# Mutating an antibody Fv against an archaeal Roadblock/LAMTOR2 protein

Our target was a Roadblock/LAMTOR2 domain-containing protein from Archaea: METKSEKLLSELKKLANVGGIEGSAVVARNGLIIASDLPRDVDERRLGAMSATMMGAVETAAITLNKGTIKRVTAEIEKAILVAMGAGKKAVLVVSASPDANLGMLMVEMEERVKNIMEILGV

We started from this Fv, numbered sequentially along each chain: VH: EVQLVQSGAEVKKPGSSVKVSCKASGYTKNSLESSWVRQAPGQGLEWMGVILLGFGTTNYAQKFQGRVTITADESTSTAYMELSSLRSEDTAVYYCARDSLDIGLGYGYWGQGTLVTVSS VL: NFMLTQPHSVSESPGKTVTISCTRSSGNILFAPVQWYQQRPGSAPTTVIYEFTKRPSGVPDRFSGSIDSSSNSASLTISGLKTEDEADYYCQSNDNSLQVAVFGGGTKLTVL

Co-folded model of the target and the binder:
């Protein structure tokens, strides 16, 4: 029987098939890594901490604006695009992609992965 | 309907260890985390650590690093907290807590607490 | 890491309003949502506010939460005080960089 960890890794591997994706992780809202498919030179603990902090700040902004819940956060960095999507209220899917990645395809694929991730986590 | 039921009170000698259990009854499928919080007599709540249910990842408050071990057995829906090298200042009520689906990052389920007394 | 500072005690008469502050010592209070717990003597805590301002089902609307960014604090306000509100109240937030939860020191509310 496949574990939750194995199921989550399988979902992350599906993202790796989208051109331009460099790595991905499922992060708890407290910053702990639940599952990852990241290059070896990425500090997972720092990525987890950074992702949780970023989502917390943006979610607080959404509360202040009273405009609903966060759908996604997109950050353009000189050599990468970071996209974070909430996977329910307890987790975040974070993806790093090359600046040349097709954002439309990436976002659609991330939405599908988030649905499955939420089911696996029971959120 | 969800209840967290903890093991009974314990009296321990300094230098020994204690292992407190926390069994979930009812439907807790939606909890991601099992956390442990203690409260010394007349004092406030002190967070000790967390385990990600189903994944085994743990993190501990720095104060307890090296002395606390949190584990979980999914087949029995039971989480455990073991604290070693006990001292008199470890006398406290130990609570297990879990997140619930309907209150975001809040602890929606709490056990009844387990009194651990460390007599010098 | 940061601390969450609360007044040690507050008191007020039935029917009145009380506000309990929760001040974060370093970093921005907005970076992680604040929860509030009520603990009656001899009992485990229960959640009365989560994510700064939201009430769990079953919590009366006389409990409300707010944020004051200029003082780097969150607050719990209880209006129409009742004697059953006499309890200890704790704020809590996460320190995401250390991946730990932080509780405030607690506030004892007395209803005279």
């Amino acid at each position: 029987m496949e574990t939750k960890s194995e199921k989550l890794l399988s979902e992350l591997k599906k993202l790796a098939n989208v051109g331009g994706i460099e790595g991905s992780a499922v992060v708890a809202r407290n910053g702990l890594i639940i599952a990852s498919d990241l290059p070896r030179d990425v500090d997972e603990r720092r990525l987890g901490a950074m992702s949780a902090t970023m989502m917390g700040a943006v979610e607080t902004a959404a509360i202040t604006l009273n405009k609903g819940t966060i759908k996604r956060v997109t950050a353009e960095i000189e050599k990468a695009i970071l996209v974070a999507m909430g996977a329910g209220k307890k987790a975040v899917l974070v993806v790093s992609a090359s600046p040349d990645a097709n954002l439309g395809m990436l976002m659609v694929e991330m939405e599908e992965r988030v649905k499955n991730i939420m089911e696996i986590l029971g959120v | 309907e969800v209840q967290l039921v903890q093991s009974g009170a314990e009296v321990k000698k300094p230098g020994s260890s204690v292992k407190v259990s926390c069994k979930a009854s009812g439907y807790t499928k939606n909890s991601l985390e099992s956390s442990w919080v203690r409260q010394a007599p007349g004092q406030g709540l002190e967070w000790m650590g967390v385990i990600l249910l189903g994944f085994g990842t743990t993190n501990y408050a720095q104060k307890f690093q090296g002395r606390v071990t949190i584990t979980a057995d999914e087949s029995t829906s039971t989480a455990y907290m073991e604290l070693s090298s006990l001292r008199s200042e470890d006398t406290a009520v130990y609570y297990c807590a879990r997140d619930s689906l309907d209150i975001g990052l809040g602890y929606g389920y709490w056990g009844q607490g387990t009194l651990v007394t460390v007599s010098s | 890491n940061f601390m969450l500072t609360q007044p040690h005690s507050v008191s007020e008469s039935p029917g009145k309003t009380v506000t309990i502050s929760c001040t974060r010592s370093s970093g921005n209070i907005l970076f992680a949502p604040v929860q509030w717990y009520q603990q009656r003597p001899g009992s485990a805590p229960t959640t009365v506010i989560y994510e700064f301002t939201k009430r769990p089902s079953g919590v009366p609307d006389r409990f409300s939460g707010s944020i004051d960014s200029s003082s780097n604090s969150a607050s719990l306000t209880i209006s129409g005080l009742k004697t059953e509100d006499e309890a200890d109240y704790y704020c809590q937030s996460n320190d995401n960089s250390l991946q730990v939860a932080v509780f405030g020191g607690g506030t004892k509310l007395t209803v005279l």

Every structure and outcome here was predicted by computation, and none was measured in an experiment.

## Light-chain N94L

The first candidate, light-chain N94L, was predicted to leave the complex about as stable as before. In CDR-L3, Asn94 had only grazed target Asn30, whereas leucine rested against it. Light-chain Asn96 gained a hydrogen bond to target Thr53 while light-chain Gln99 lost one to target Arg45, perhaps an even trade. We kept the starting design.

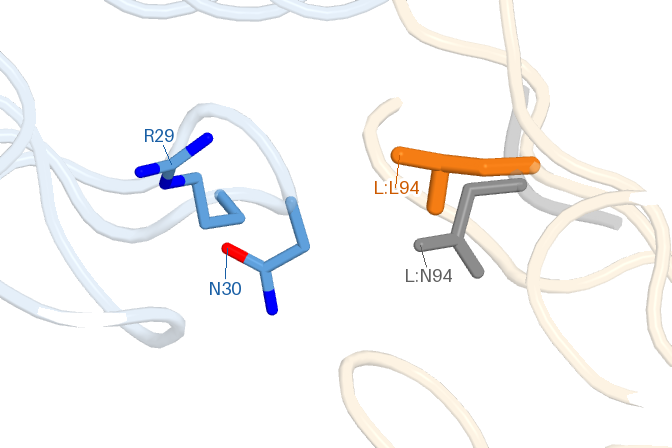
Light-chain N94L near target Arg29 and Asn30, with the old side chain gray, the new one orange and target residues blue. Only one of the repeated predictions is pictured each time, with dashes for its possible hydrogen bonds; the description keeps to bonds found in a majority of the models.

## Heavy-chain L32Y

Introduced into CDR-H1, heavy-chain L32Y was a setback for predicted binding. Leucine had packed against target Ile34 and Lys90. Tyrosine kept both contacts and added a hydrogen bond to the Lys90 backbone, so the contacts alone did not explain the loss.

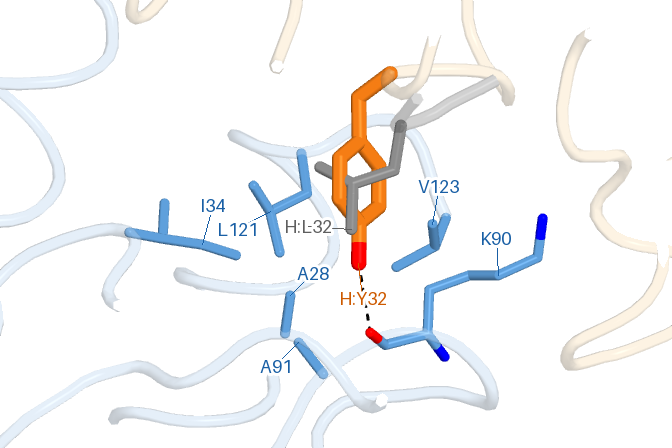
Heavy-chain L32Y among target Ile34, Lys90, Leu121 and Val123.

## Light-chain F52T

The light-chain F52T variant was expected to bind on par with the starting design. In CDR-L2, phenylalanine had leaned on target Thr60, while the smaller threonine just brushed target Ile63. The ring apparently contributed little, and the mutation was not kept.

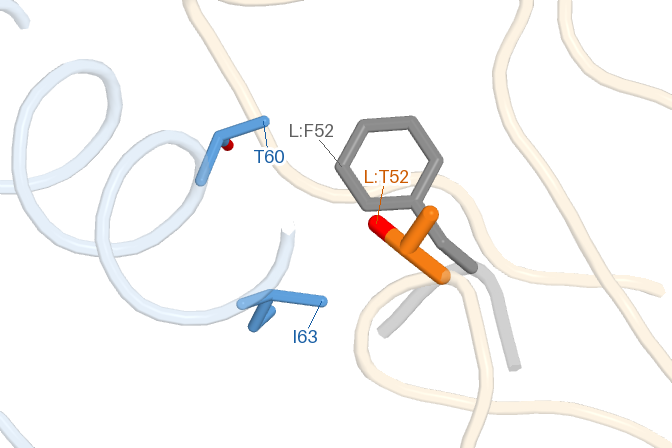
Light-chain F52T near target Thr60 and Ile63.

## Heavy-chain L32Q

The computed outcome of heavy-chain L32Q was a less stable complex. Glutamine still touched target Lys90 but gave up leucine's contact with target Ile34. A polar amide was probably a poor partner for that hydrophobic side chain.

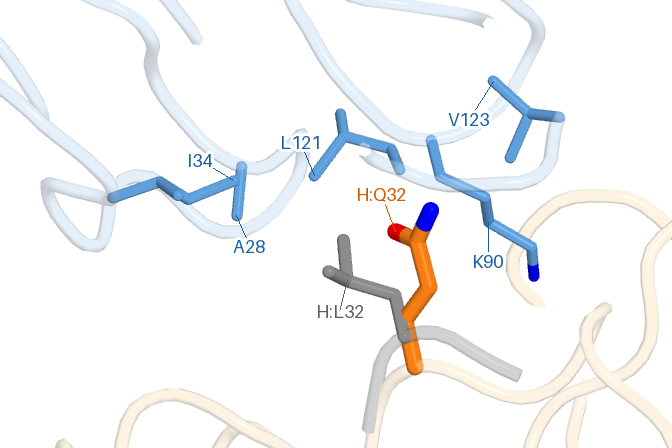
Heavy-chain L32Q with target Ile34, Lys90 and their neighbors.

## Heavy-chain G54D

In CDR-H2, heavy-chain G54D was an improvement for predicted binding. Glycine had made no lasting contact, but aspartate lay against target Lys4 and formed a salt bridge with it. Pairing with this helix's positive charge seemed to outweigh a lost contact between heavy-chain Asn59 and target Leu32. We carried G54D forward.

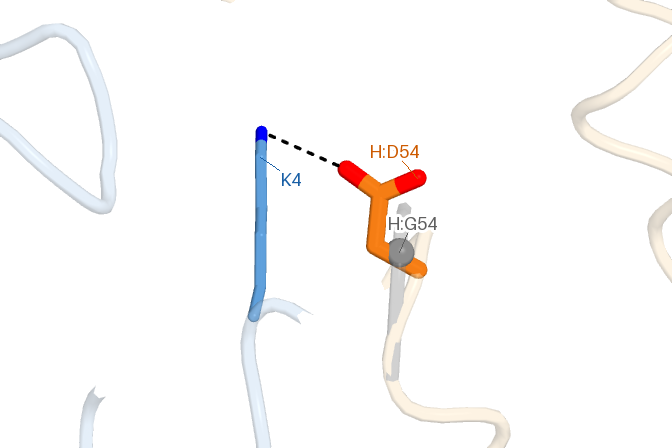
Heavy-chain G54D beside target Lys4.

## Heavy-chain L32Y on the G54D background

This candidate, adding heavy-chain L32Y, was expected to bind more weakly than the best design so far. Tyrosine stayed on target Lys90 but exchanged target Ile34 for Leu121 and Val123. Heavy-chain Leu52 also lost target Ile34, although heavy-chain Asn59 regained target Leu32. With tyrosine and glutamine both faring worse, the site seemed to prefer a modestly sized aliphatic residue.

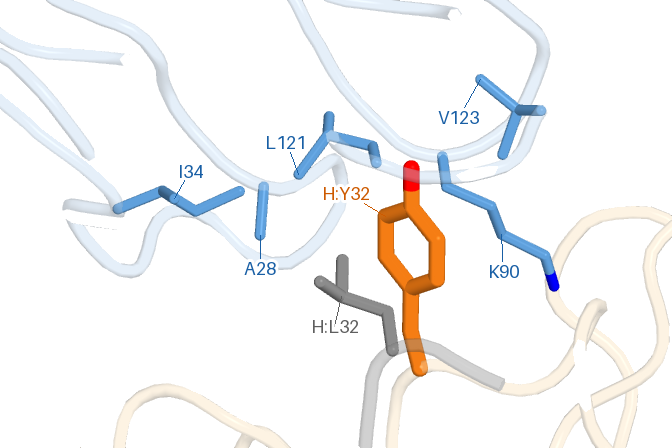
Heavy-chain L32Y near target Ile34, Lys90, Leu121 and Val123.

## Heavy-chain K29T+D54K+D99N

Heavy-chain K29T+D54K+D99N greatly destabilized the modelled complex. Lys54 still touched target Lys4, but like charges now replaced a salt bridge. In CDR-H3, Asn99 gave up aspartate's salt bridge to target Lys90, and neighboring Ser100 lost its backbone hydrogen bond to that lysine. Heavy-chain position 29 lost only faint contacts with target Leu121 and Gly122. The broken charge pairs were the likely cause, though no mutation was isolated.

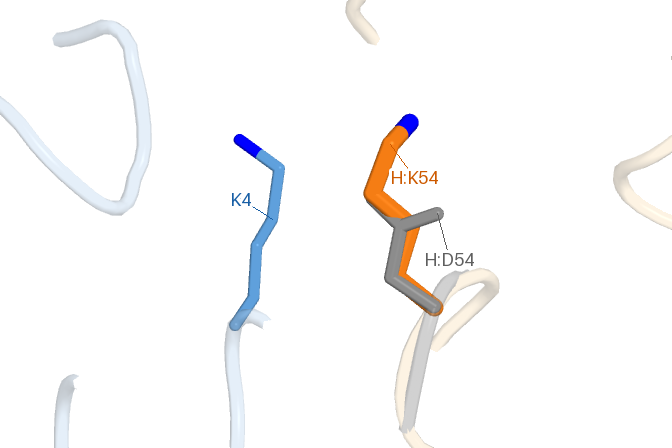
Heavy-chain D54K beside target Lys4.

## Heavy-chain T57Y

Placed in CDR-H2, heavy-chain T57Y set predicted binding back. Threonine had skimmed target Leu32 and Ile33, and tyrosine merely skimmed Ile33 and Ile34. Meanwhile heavy-chain Leu52 lost its hold on target Ile34, suggesting that the ring disturbed a neighbor and offered little in return.

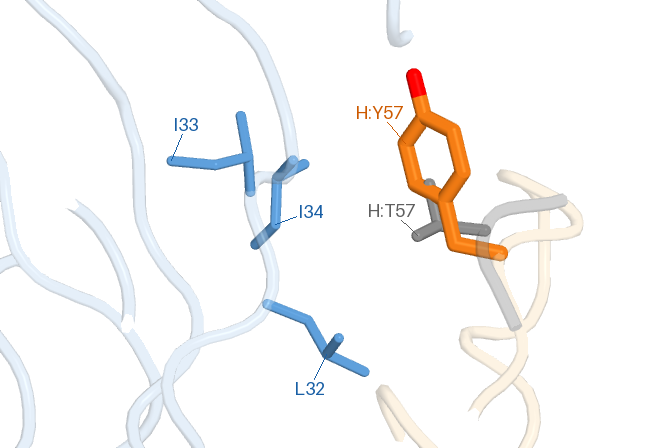
Heavy-chain T57Y near target Leu32, Ile33 and Ile34.

## Heavy-chain E33R

The heavy-chain E33R variant was predicted to bind far more weakly than the best design so far. In CDR-H1, glutamate had hydrogen-bonded to target Asn30. Arginine could not be placed reliably, so we could only suspect that a longer, positive side chain fitted poorly against this target loop.

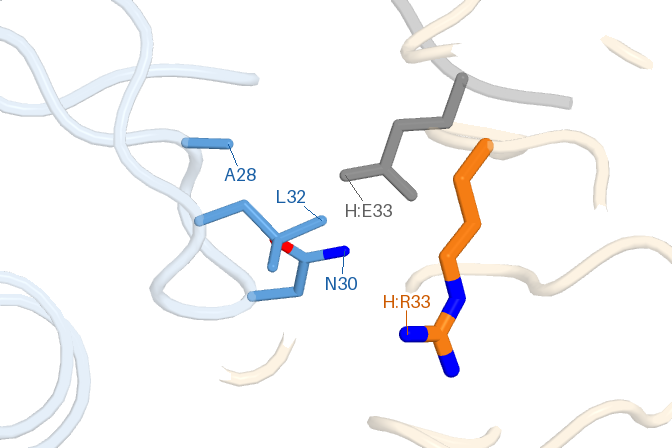
Heavy-chain E33R with target Ala28, Asn30 and Leu32.

## Heavy-chain D99L + light-chain F31R+F52N

Together, heavy-chain D99L and light-chain F31R+F52N were computed to destabilize the complex. Leucine still packed against target Lys90 but could not pair with its charge. Both light-chain phenylalanines had made only glancing contacts here: Arg31 still grazed target Gly56 and Ala57 but left Thr53, and Asn52 lost touch with target Thr60. The missing salt bridge was a plausible cause, though the mutations came as a group.

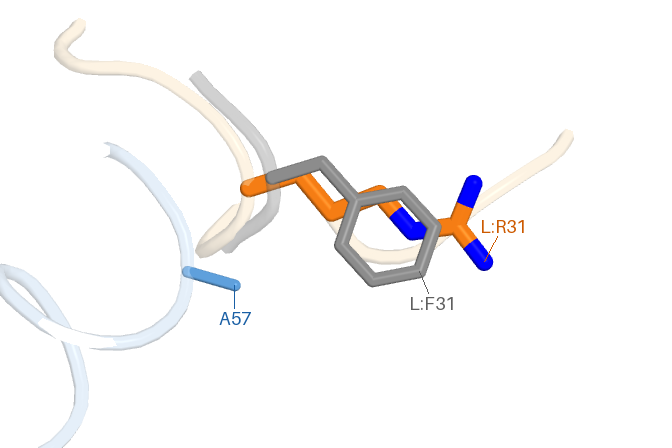
Light-chain F31R near target Ala57.

## Heavy-chain K29Q

Introduced into CDR-H1, heavy-chain K29Q was neutral for predicted binding. Lysine had just reached target Leu121 and Gly122, and glutamine just reached Leu121. This peripheral charge seemed to matter little, and we stayed with G54D alone.

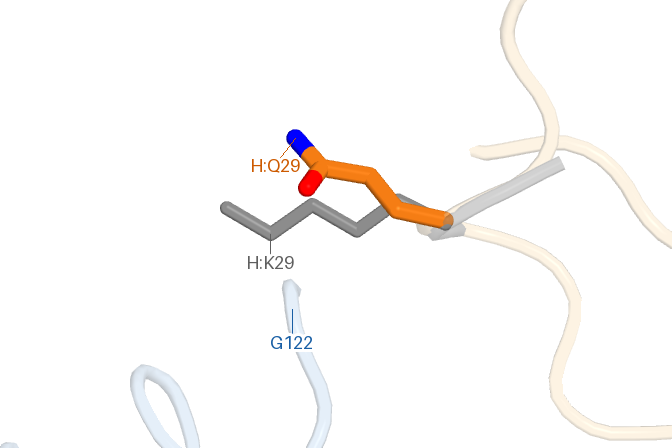
Heavy-chain K29Q near target Gly122.

## Heavy-chain L52F+S100G + light-chain N96D

The candidate combining heavy-chain L52F+S100G with light-chain N96D was expected to bind less well than the best design so far. Phenylalanine kept leucine's contacts with target Leu32 and Ile34 and added Ala28 and Asn30, while glycine preserved the backbone hydrogen bond to target Lys90. Light-chain Asp96 traded packing against target Asn30 and Ala52 for a backbone hydrogen bond to Thr53.

Other contacts came and went: heavy-chain Leu32 shifted from target Ile34 to Leu121, and light-chain Gln99 lost its hydrogen bond to target Arg45. No single cause stood out.

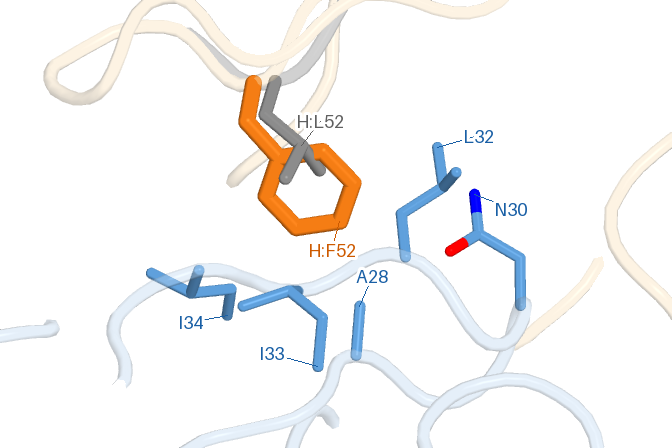
Heavy-chain L52F among target Ala28, Asn30, Leu32 and Ile34.

## Heavy-chain D102E

The predicted outcome of heavy-chain D102E was a more stable complex. In CDR-H3, aspartate had made no persistent contact, whereas Glu102 formed a backbone hydrogen bond to target Lys89. The charge was the same, so the longer side chain may have helped the loop settle differently. We kept D102E alongside G54D.

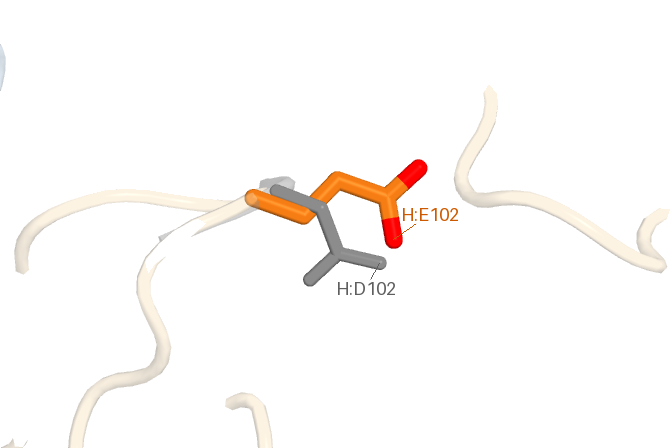
Heavy-chain D102E, with no target residue close enough to be drawn.

## Heavy-chain L101E+G104T + light-chain N96L

Added to this binder, heavy-chain L101E+G104T with light-chain N96L improved predicted binding. In CDR-H3, Glu101 gave up leucine's contact with target Val123 and lay loosely by target Lys89 and Lys90, where a negative charge could be welcome. Heavy-chain Gly104 had hardly touched those lysines; threonine packed against both and against target Arg29, and hydrogen-bonded to the Lys89 backbone.

Light-chain Leu96 kept asparagine's contacts with target Asn30 and Ala52 and added Thr53, plausibly suiting these small helix residues. Heavy-chain Thr57 also gained a hydrogen bond to the target Ile33 backbone, though some packing against target Ile34 and Lys90 was lost elsewhere. The credit could not be divided, and all three mutations went forward.

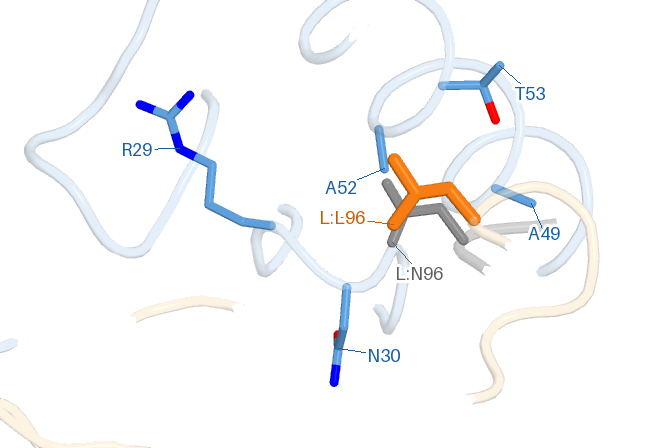
Light-chain N96L among target Arg29, Asn30, Ala49, Ala52 and Thr53.

## Heavy-chain T57Y on the updated background

Here the heavy-chain T57Y variant was expected to bind more weakly than the best design so far. Tyrosine packed against target Ile33 and Ile34 but sacrificed threonine's contact with target Leu32 and its hydrogen bond to the Ile33 backbone. Heavy-chain Leu52 again lost target Ile34, and heavy-chain Phe55 lost target Ser5. On both backgrounds, the ring seemed to crowd CDR-H2.

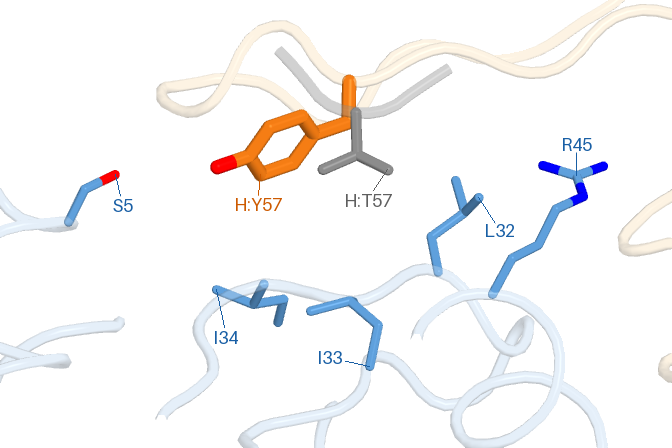
Heavy-chain T57Y with target Ser5, Leu32, Ile33, Ile34 and Arg45.

## Heavy-chain D99A

Heavy-chain D99A destabilized the modelled complex. Alanine scarcely reached target Lys90, so the salt bridge disappeared, as did the backbone hydrogen bond from heavy-chain Ile103 to that lysine. This single mutation supported what the combinations containing D99N and D99L had suggested: the negative charge probably mattered.

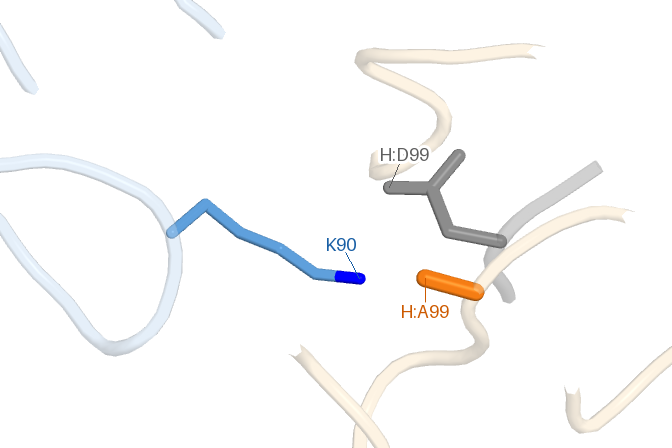
Heavy-chain D99A beside target Lys90.

## Heavy-chain G54D+L101E+D102E+G104T + light-chain N96L

The best design overall carried these five mutations and was predicted to bind far better than the start, with a confidently modelled interface.

Its sequence was: VH: EVQLVQSGAEVKKPGSSVKVSCKASGYTKNSLESSWVRQAPGQGLEWMGVILLDFGTTNYAQKFQGRVTITADESTSTAYMELSSLRSEDTAVYYCARDSEEITLGYGYWGQGTLVTVSS VL: NFMLTQPHSVSESPGKTVTISCTRSSGNILFAPVQWYQQRPGSAPTTVIYEFTKRPSGVPDRFSGSIDSSSNSASLTISGLKTEDEADYYCQSNDLSLQVAVFGGGTKLTVL

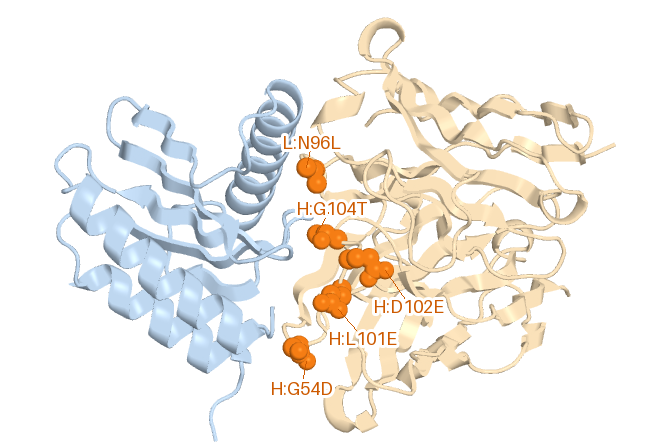
The whole final complex, with the target pale blue, the binder pale orange and side chains that differ from the start as orange spheres.

So what did this target want? The predictions favored acidic side chains opposite its lysines, with heavy-chain Asp54 meeting target Lys4 and heavy-chain Asp99 meeting target Lys90. They also favored a CDR-H3 hydrogen-bonded along the target's Lys89–Lys90 loop, with glutamate at position 102 and, as a set, heavy-chain Glu101 and Thr104 with a hydrophobic light-chain Leu96.

Heavy-chain Leu52 and Phe55 covered the nonpolar patch around target Ile34, and light-chain Gln99 hydrogen-bonded to the target backbone at Gly31 and Arg45, although Phe55 and Gln99 were never varied.

On the heavy chain, the predictions favored keeping aliphatic Leu32, small polar Thr57, and Glu33 facing target Asn30. They argued against tyrosine at 32 or 57, glutamine at 32, arginine at 33, and removing the charge at 99. Lysine at 54 also looked unfavorable, though it was seen only in combination.